Client: Which surface of the target does this nanobody cover?

Consultant: A mostly helical face, with adjoining loops, of A-type ATP synthase subunit C from Archaeoglobus fulgidus. All structures and binding effects here are computed, not measured.

Client: The target sequence is: MITMIYKGNRAAWAYIVARTKVMKSRLLKPEDFRKLLNMEFDEIVRYIGETEYKKEIDELGYKFTGPRLLDHALYANLARTYRKLIEVSFGASKFLIMKYLEKWDVWNIINIIRGKMANVQPEVVDDILVPAGERDMDFWKTLLVKDIEEIVKSFEGTPYYEPLSKIGSEDMSKIEDGLYKVYYRELLKLNPSDFAMKLFLDFIKMEIDIRNVKTLLRLKAEDATPDEIMECTIPGGYELTEEELRKLAAMPIDEMIKALEGYWFWNDVQIEGKEVAAVEIEFDKVWIKTISKRASNYPLSILPVLQYIVLKKVEVDNLRVLGWGKYYGLPSEEIERQMVIL

The starting nanobody is: QVQLQESGGGLVQAGGSLRLSCTTSGFTFSSYAFSWFRQAPGEEREFVGAISRSGGSTYYADSVKGRFTISRDNAKNTFYLQMNSLKTEDTAVYYCAAKYTWGYKLSPFEYDYWGQGTQVTVSS

Predicted structure:
């Protein structure tokens, strides 16, 4: 019964929130990243080998070196962390965590296909797979050796088949958009039958808004038509409804930017003298600040768990940018510019 | 259809020069950042250099700094790699790659589109 699946009270959430607080305490802090920015690549690997990533660095260090060691360790740790959250959860929390983490199936599909298209060796694609959903690592490794047509057939009978069937006739960016549209559409079918589900769905809708404002700004900068913009956006936003997006897409870019100032994601963003293309990181920062504030307001709910899931991914992304940048000798200021540090 | 095609590869003696071209079609060239990658036999594909979508920022791997120069010509939809003072360790298949972004990306998994590659062989 839906009520039984989604039903939760403050006492029922206390356990998973307590477990999540312990995991969150092991996240790297801004001062850790400032130290890392001053290190060389090998120093960075040793530093993170004394953190939450120790297990993966130790296990993989005998087989891999360089950025592959880092990528594989970071994504393996991400997968282990997400599976641990599922393992220690139950009832409504487990259901929502598993539904949210299904986005990693989309991640795995996209990267396997991009690897095939770029003629990347399967063992290199393996470095970045995240088996965080119901499909295990053995499933994903099987796909690594299939051709694209066989991969598409593996998703027959799922909602993901429809966008995948268009490979070859559509640009890969449109295939990716289609996969995420399916993911979010299936999530939005969940009924807001109680307060716990409403908090989850509002979070999803706000995440859609962040994705859509980035898409809107990018495509306006490319002079895309309103119809082309709407094709690339995800329905079901919190304030950026389809009606609102169509109105914005029809505006000249300067008028559109002024109109955007009225939305929830703009309250903490100041775009003084900045290029439109430079604001993507600022929206990521706004998202993190927003989910952190909402989690603080509803501390015995799914929100602290979702906050942690997002923060862990941001940490992995920051470490990847840092590691690859240092390995290839890029200036620290260029590396830092691509990181999300609050 | 989006296409990237490398050209200009070949055999050259150490100390020599080559200029690679990456000609593109099927997208708005000026909206993309571009990178060169290379892959020697039995080795991982590695970053060589990148140029931002505006052309205002270029970045190079330490192994090629001062020897290689990246440029783009938006009017010709073409992206270039000028390679000078070539060494035998520069021998590889060179790939161009494109990504919609306001920055640059160093991992090959970040790139949306790829060329088929052109062989560069540097003899001693």
């Amino acid at each position: 019964m839906i009520t039984m699946i989604y039903k939760g009270n403050r006492a029922a959430w206390a356990y998973i929130v307590a477990r999540t607080k312990v995991m969150k305490s092991r996240l790297l802090k801004p001062e850790d990243f400032r130290k890392l920015l001053n290190m060389e690549f090998d120093e960075i690997v040793r530093y993170i080998g004394e953190t939450e990533y120790k297990k993966e660095i130790d296990e993989l260090g005998y087989k891999f070196t360089g950025p592959r060691l880092l990528d594989h360790a970071l994504y393996a740790n991400l997968a282990r962390t997400y599976r641990k959250l599922i393992e220690v959860s139950f009832g409504a929390s487990k259901f929502l965590i598993m539904k949210y983490l299904e986005k990693w199936d989309v991640w795995n599909i996209i990267n396997i296909i991009r690897g095939k298209m770029a003629n990347v060796q399967p063992e290199v694609v393996d470095d970045i797979l995240v088996p965080a959903g119901e499909r295990d690592m053995d499933f994903w490794k099987t796909l690594l050796v299939k051709d694209i047509e066989e991969i598409v057939k593996s998703f027959e009978g799922t909602p993901y088949y429809e966008p995948l069937s268009k490979i070859g006739s559509e640009d890969m960016s449109k295939i990716e958009d289609g996969l995420y549209k399916v993911y979010y559409r299936e999530l939005l079918k969940l009924n807001p039958s109680d307060f716990a589900m409403k908090l989850f769905l509002d979070f999803i809708k706000m995440e859609i808004d962040i994705r859509n404002v980035k898409t809107l700004l990018r495509l306006k900068a490319e002079d895309a038509t309103p119809d082309e913009i709407m094709e690339c956006t995800i329905p079901g936003g919190y304030e950026l409804t389809e009606e609102e997006l169509r109105k914005l897409a029809a505006m000249p870019i300067d008028e559109m930017i002024k109109a955007l100032e009225g939305y929830w994601f703009w309250n903490d963003v100041q775009i003084e003298g900045k290029e439109v293309a430079a604001v993507e990181i600022e929206f990521d920062k706004v998202w993190i600040k927003t989910i952190s504030k909402r989690a603080s307001n509803y501390p015995l709910s799914i929100l602290p768990v979702l906050q942690y899931i997002v923060l862990k991914k941001v940490e992995v992304d920051n470490l990847r940018v840092l590691g690859w940048g240092k390995y290839y000798g890029l200036p620290s200021e260029e590396i830092e510019r691509q990181m999300v540090i609050l | 259809q989006v296409q990237l095609q490398e050209s200009g590869g070949g055999l050259v003696q150490a100390g020599g020069s080559l200029r690679l071209s990456c000609t593109t079609s099927g997208f708005t060239f000026s909206s993309y950042a571009f990178s060169w990658f290379r892959q020697a036999p039995g080795e991982e594909r590695e970053f060589v250099g990148a140029i931002s979508r505006s052309g205002g920022s270029t970045y190079y791997a330490d192994s090629v700094k001062g020897r290689f120069t990246i440029s783009r010509d938006n009017a010709k939809n073409t992206f270039y790699l000028q390679m000078n003072s070539l060494k035998t360790e520069d021998t590889a298949v060179y790939y161009c790659a494109a990504k919609y972004t306001w920055g640059y990306k160093l991992s090959p998994f970040e790139y949306d589109y790829w060329g088929q590659g052109t062989q560069v062989t540097v003899s001693s």

Numbering runs sequentially along each chain, without an antibody scheme. What verdict would you give the binder swap Tyr104Trp, in CDR3?

Consultant: The start has no reliable pose, so its contacts are unknown. Neutral; predicted binding stays equally poor, and the swap is dropped.

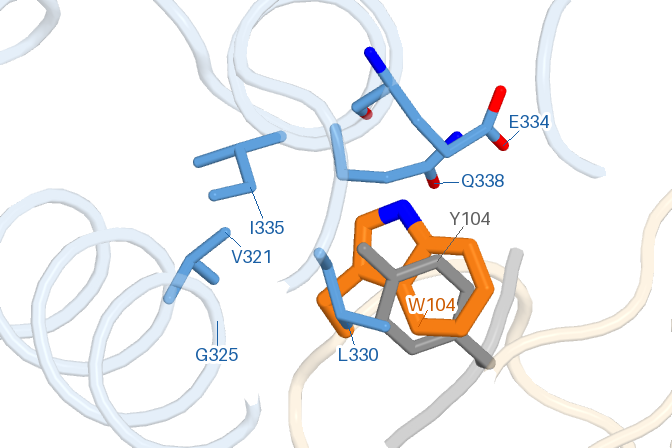
Tyr104Trp, old side chain gray and new orange, with target Leu330, Glu334 and Gln338 in blue. Throughout, dashed lines are the polar contacts of just the one model drawn; the text follows the consensus of the predictions, so the two can differ.

Client: True or false: with Ser31Lys in CDR1, predicted binding falls below the running best.

Consultant: False; it is just as poor, with no settled pose. The start stays.

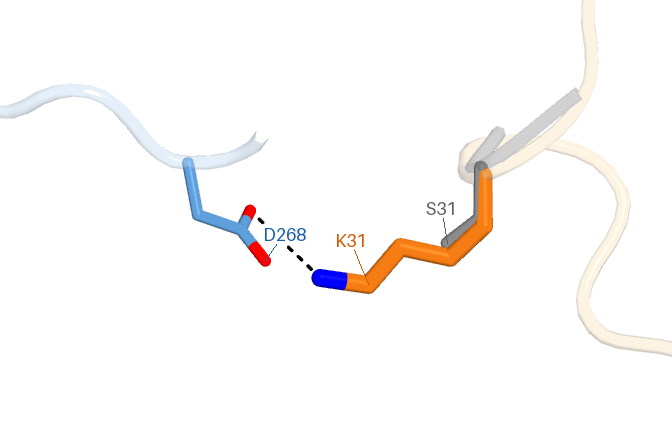
Ser31Lys with target Asp268.

Client: Are Ser52Asn in CDR2 plus Trp102Tyr and Leu106Thr in CDR3 expected to enhance or reduce affinity?

Consultant: Expected to do neither. This candidate also lacks a dependable pose and is dropped.

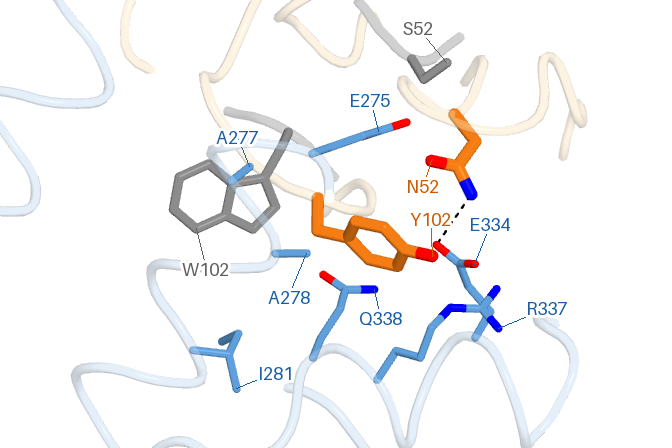
Trp102Tyr and Ser52Asn with target Glu275, Ala277 and Glu334.

Client: Your verdict on Trp102Tyr and Leu106Thr with Phe109Val, all in CDR3?

Consultant: Neutral; modelled binding stays poor, with no contacts to interpret. The start remains.

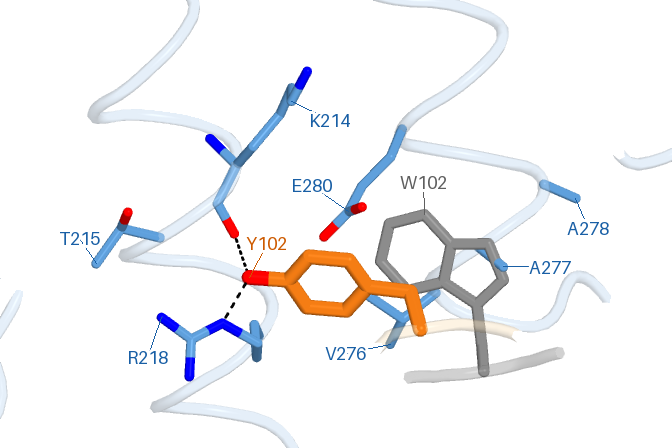
Trp102Tyr with target Lys214, Ala277 and Glu280.

Client: True or false: Phe27Arg in CDR1, with Gly103Arg and Lys105Leu in CDR3, weakens predicted binding.

Consultant: False; it is equally poor and the pose still uncertain. This candidate nevertheless becomes the running best.

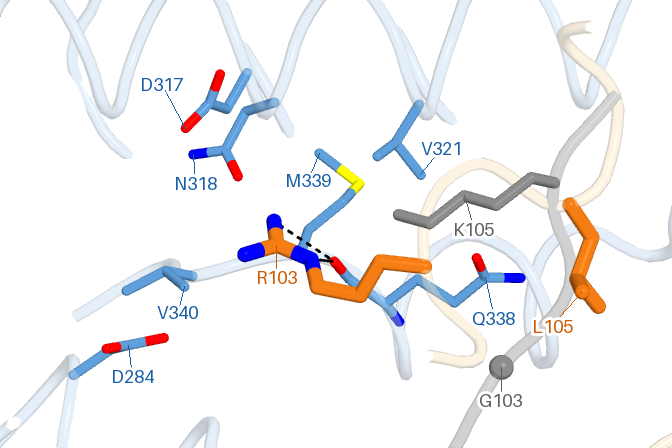
Gly103Arg and Lys105Leu with target Asp284, Asp317 and Val321.

Client: Are Arg27Phe, Trp102Tyr, Tyr104Trp, Leu105Tyr and Phe109Thr together expected to enhance or reduce affinity?

Consultant: Expected to enhance it, giving a new running best with a defined pose. Binder Tyr102 rests against target Ala277, and Trp104 grazes target Gln338. Thr109 meets target Ile128 while its backbone hydrogen-bonds to target Arg114. Binder Phe27 and Tyr105 make no lasting contact. No single swap can take the credit.

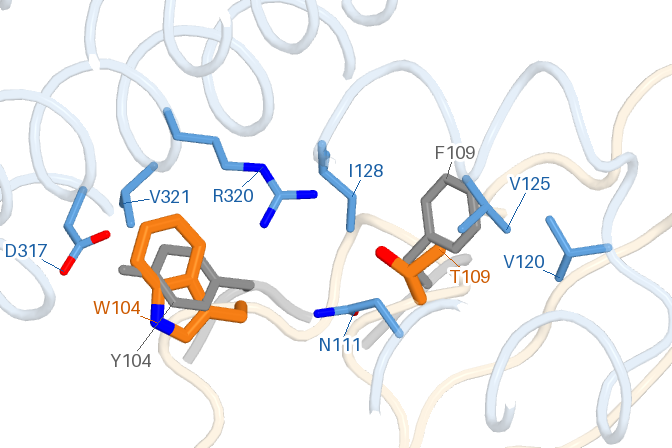
Phe109Thr and Tyr104Trp with target Ile128, Arg320 and Val321.

Client: What verdict for Arg103Leu with Tyr111Asp? Binder Arg103 forms a salt bridge with target Asp284 and lies against Val321 and Gln338; binder Tyr111 brushes target Arg114.

Consultant: Very unfavourable; predicted binding drops sharply, and both are discarded. The pose becomes uncertain. Losing a charge pair may contribute, but the added aspartate could too.

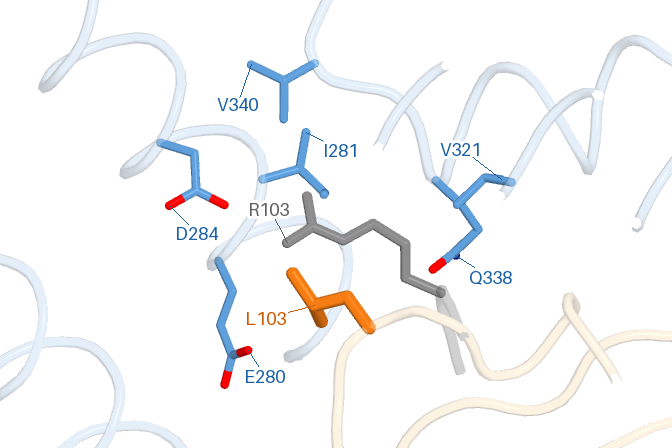
Arg103Leu with target Asp284, Val321 and Gln338.

Client: Binder Ser54, in CDR2, hydrogen-bonds to target Glu275. True or false: Ser54Gln lowers predicted binding.

Consultant: False; it is modelled to bind about as well, and is not kept. Glutamine preserves that bond and adds packing, suggesting either polar side chain serves. Framework contacts with target Ala118 disappear.

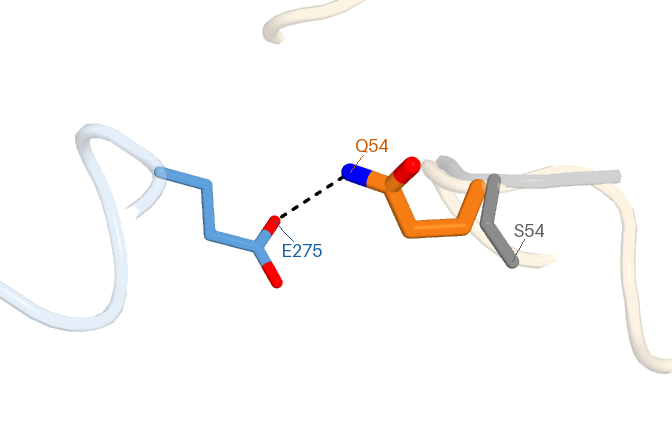
Ser54Gln with target Glu275.

Client: Should we expect Ser57Arg with Leu106Thr to enhance or reduce affinity? Ser57, in CDR2, skims target Arg337, and Leu106 leans on target Trp324.

Consultant: Expect a reduction; the running best stands. No trustworthy pose remains. Smaller, polar threonine may cover the tryptophan poorly, though neither swap is isolated.

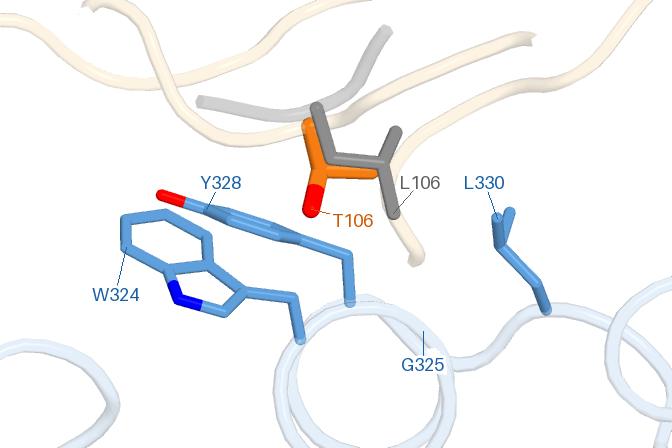
Leu106Thr with target Trp324 and Tyr328.

Client: Your verdict on Arg53Ser, Ser54Lys, Tyr105Leu and Thr109Val? Arg53 grazes target Glu275 and Ala277, Ser54 bonds to that glutamate, Tyr105 has no steady partner, and Thr109 contacts target Arg114 and Ile128.

Consultant: Highly favourable; predicted binding rises greatly, and all are carried forward. Leu105 nestles against target Val321, Gly325, Leu330 and Gln338, and Val109 against target Asn111, Val124, Val125 and Ile128. Aliphatic side chains plausibly suit these largely greasy patches, though the gain belongs to the whole set. Ser53 and Lys54 stay by target Glu275, while binder Arg103 gains a hydrogen bond to target Asn318.

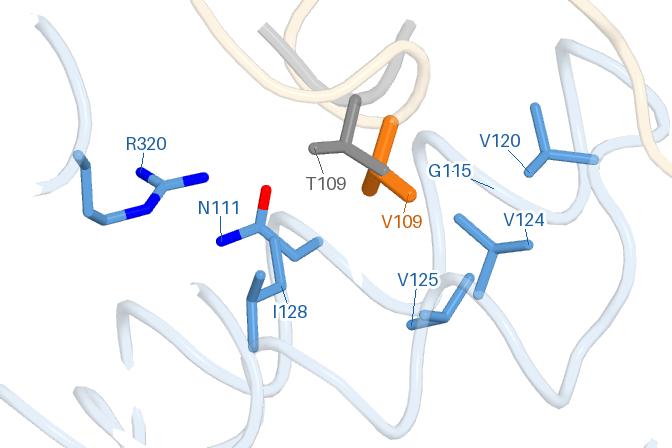
Thr109Val with target Asn111, Val124, Val125 and Ile128.

Client: Consider Trp104Met, Ser107Trp, Val109His and Glu110Gln. Trp104 touches target Leu330 and Gln338, Ser107 meets target Trp324, and Val109 occupies its greasy patch. Glu110 contacts target Arg114 and Ile128 and pairs with Arg320. True or false: predicted binding weakens.

Consultant: True, by a wide margin, so none is kept. The binder can no longer be placed reliably. Lost charge pairing, crowding or polarity in the greasy patch could each be responsible.

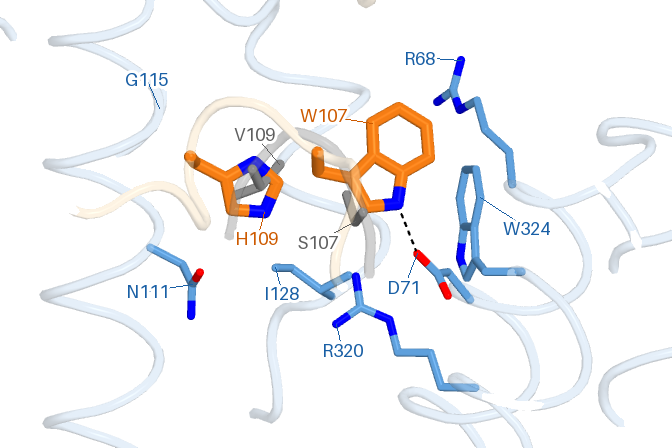
Val109His and Ser107Trp with target Ile128, Arg320 and Trp324.

Client: Are Ser31Arg, Tyr100His, Arg103Tyr, Leu106Ile and Val109Tyr expected to enhance or reduce affinity? In order, the old residues touch target Glu222 (faintly); Arg218 and Glu280; Ile281, Asn318 and Gln338; Tyr328; and the Val124 patch.

Consultant: Expected to do neither, and the running best stays. The pose shifts: Arg31 pairs with target Asp177 but nears positive Arg218, His100 bonds to target Glu176, and Tyr103 to the backbone of target Asp317. Ile106 retains its backbone bond, and Tyr109 meets target Val120 and Val124. New contacts may offset losses, including binder Glu44's salt bridge to target Arg68.

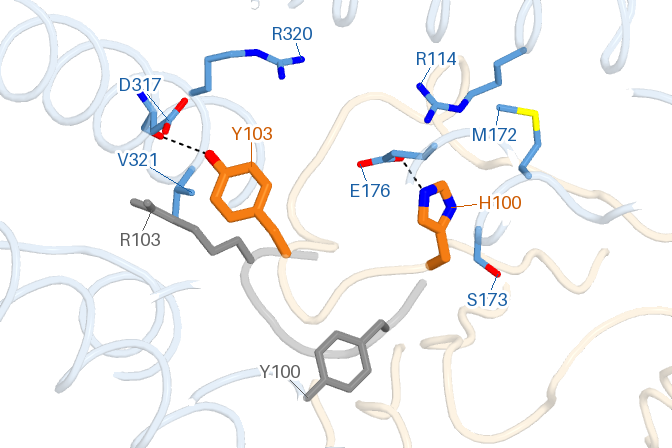
Arg103Tyr and Tyr100His with target Glu176, Asp317 and Val321.

Client: What verdict for Phe27Arg, Lys54Ser, Ser57Arg, Leu106Val and Val109Ile? Phe27 and Ser57 lack stable partners, Lys54 rests on target Glu275, Leu106's backbone bonds to target Tyr328, and Val109 sits in its patch.

Consultant: Favourable; computed binding goes up, making this the running best. Arg27 forms salt bridges with target Asp171 and Glu222, and Arg57 with target Glu275 and Glu334. These may outweigh repulsion from nearby target Arg218 and Arg337. Ser54 hydrogen-bonds to target Glu275, while Val106 and Ile109 largely preserve earlier contacts.

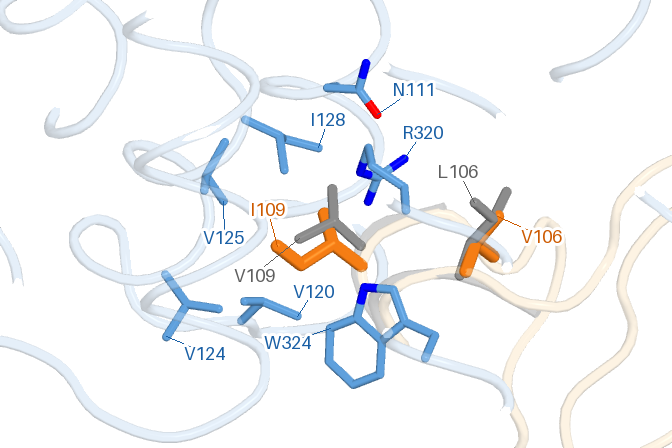
Val109Ile and Leu106Val with target Val124, Ile128 and Trp324.

Client: Binder Tyr102 lies against target Ala277, Glu280 and Ile281 and hydrogen-bonds to Asp284; binder Ile109 touches target Val124, Val125 and Ile128. True or false: Tyr102His with Ile109Tyr weakens predicted binding.

Consultant: True, it is predicted to bind less well and is dropped. His102 keeps the hydrogen bond but loses target Glu280; Tyr109 trades target Val125 and Ile128 for Val120. Salt bridges to target Glu275 and Arg114 also vanish. Poorer fit at either position could explain this.

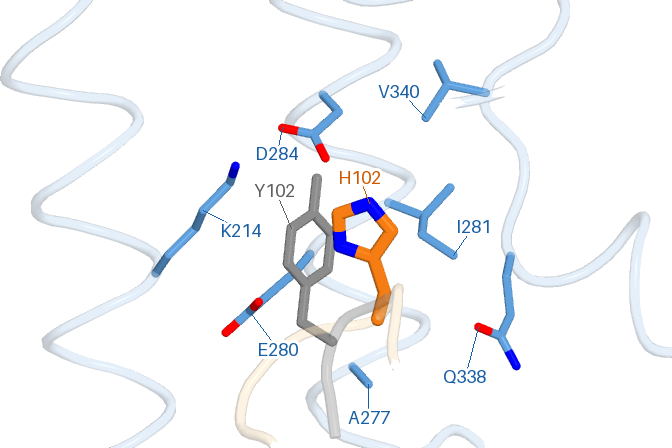
Tyr102His with target Glu280, Ile281 and Asp284.

Client: Are Thr101Val, Leu105Ile and Ile109Val expected to enhance or reduce affinity? Thr101 touches target Ala277, Leu105 fills the patch around target Val321 and Leu330, and Ile109 the one around target Val124.

Consultant: Expected to enhance it slightly, and all are kept. Val101 still meets target Ala277, Ile105 exchanges target Gly325 and Tyr328 for Trp324 and Glu334, and Val109 lets go of target Val125. Binder Arg103 gains a salt bridge to target Asp317, and Trp104 a hydrogen bond to target Glu334, perhaps because the loop seats a little better.

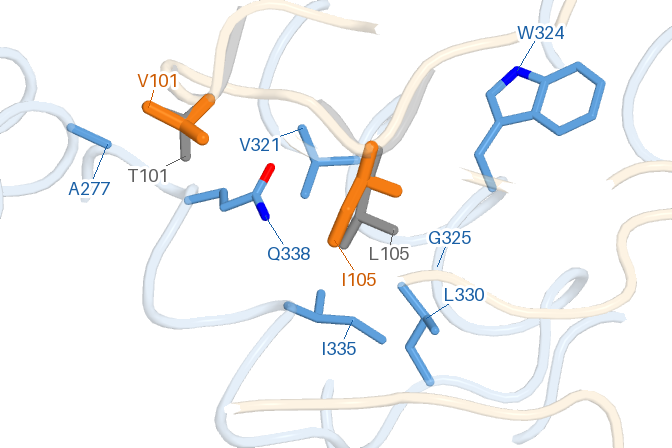
Leu105Ile and Thr101Val with target Ala277, Val321 and Trp324.

Client: Your verdict on Arg103Phe? Besides pairing with target Asp317, the arginine touches Ile281 and hydrogen-bonds to Asn318 and the Gln338 backbone.

Consultant: Very unfavourable; predicted binding falls steeply, so arginine stays. Phenylalanine lies against target Val321 and Gln338, but its side chain offers neither charge nor hydrogen bonds. This site probably needs a polar partner, which fits the earlier leucine result. Tyrosine, tolerated among other swaps in a shifted pose, can still hydrogen-bond.

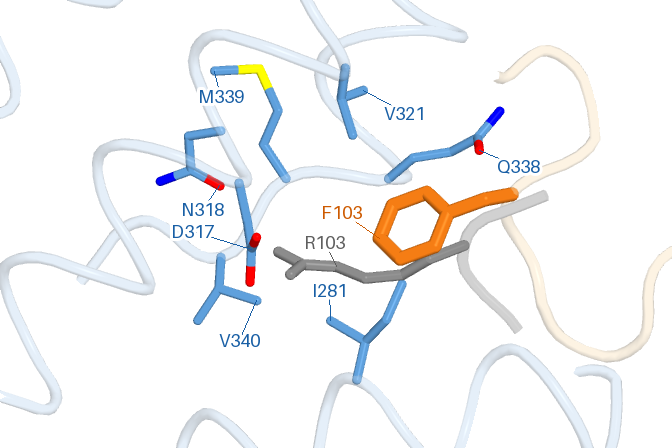
Arg103Phe with target Asp317, Asn318 and Gln338.

Client: Which candidate is best overall?

Consultant: The one that adds Thr101Val, Leu105Ile and Ile109Val. It has a confidently modelled interface and is predicted to bind far better than the start.

Its sequence is: QVQLQESGGGLVQAGGSLRLSCTTSGRTFSSYAFSWFRQAPGEEREFVGAISSSGGRTYYADSVKGRFTISRDNAKNTFYLQMNSLKTEDTAVYYCAAKYVYRWIVSPVEYDYWGQGTQVTVSS

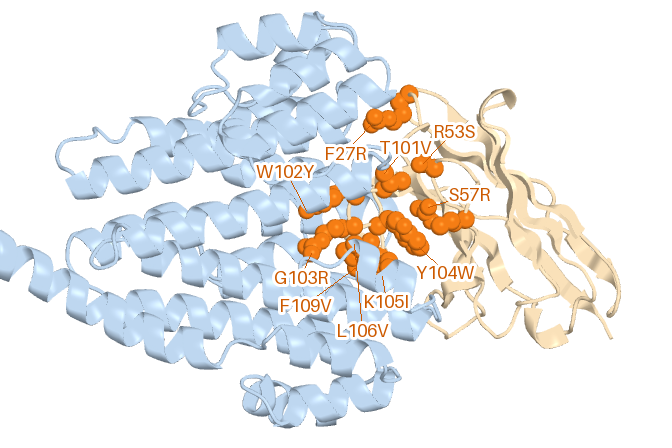
The final complex, target pale blue and binder pale orange, with side chains that differ from the start as orange spheres.

Client: What does this target want from a binder?

Consultant: The predictions favour an interface carried by CDR3. The clearest case is arginine at binder position 103, facing target Asp317 and Asn318.

Other preferences are inferred from grouped swaps. On the binder, they are Tyr102 and Trp104 for combined packing and hydrogen bonding, leucine or isoleucine at 105, and valine or isoleucine at 109 for the greasy patches. Around these, the predictions favour complementary charges: binder Arg27 and Arg57 facing target glutamates, and binder Glu110 facing target Arg320.

They argue against a purely hydrophobic side chain at 103. More tentatively, they disfavour rings at 109, threonine at 106 and extra bulk at 107.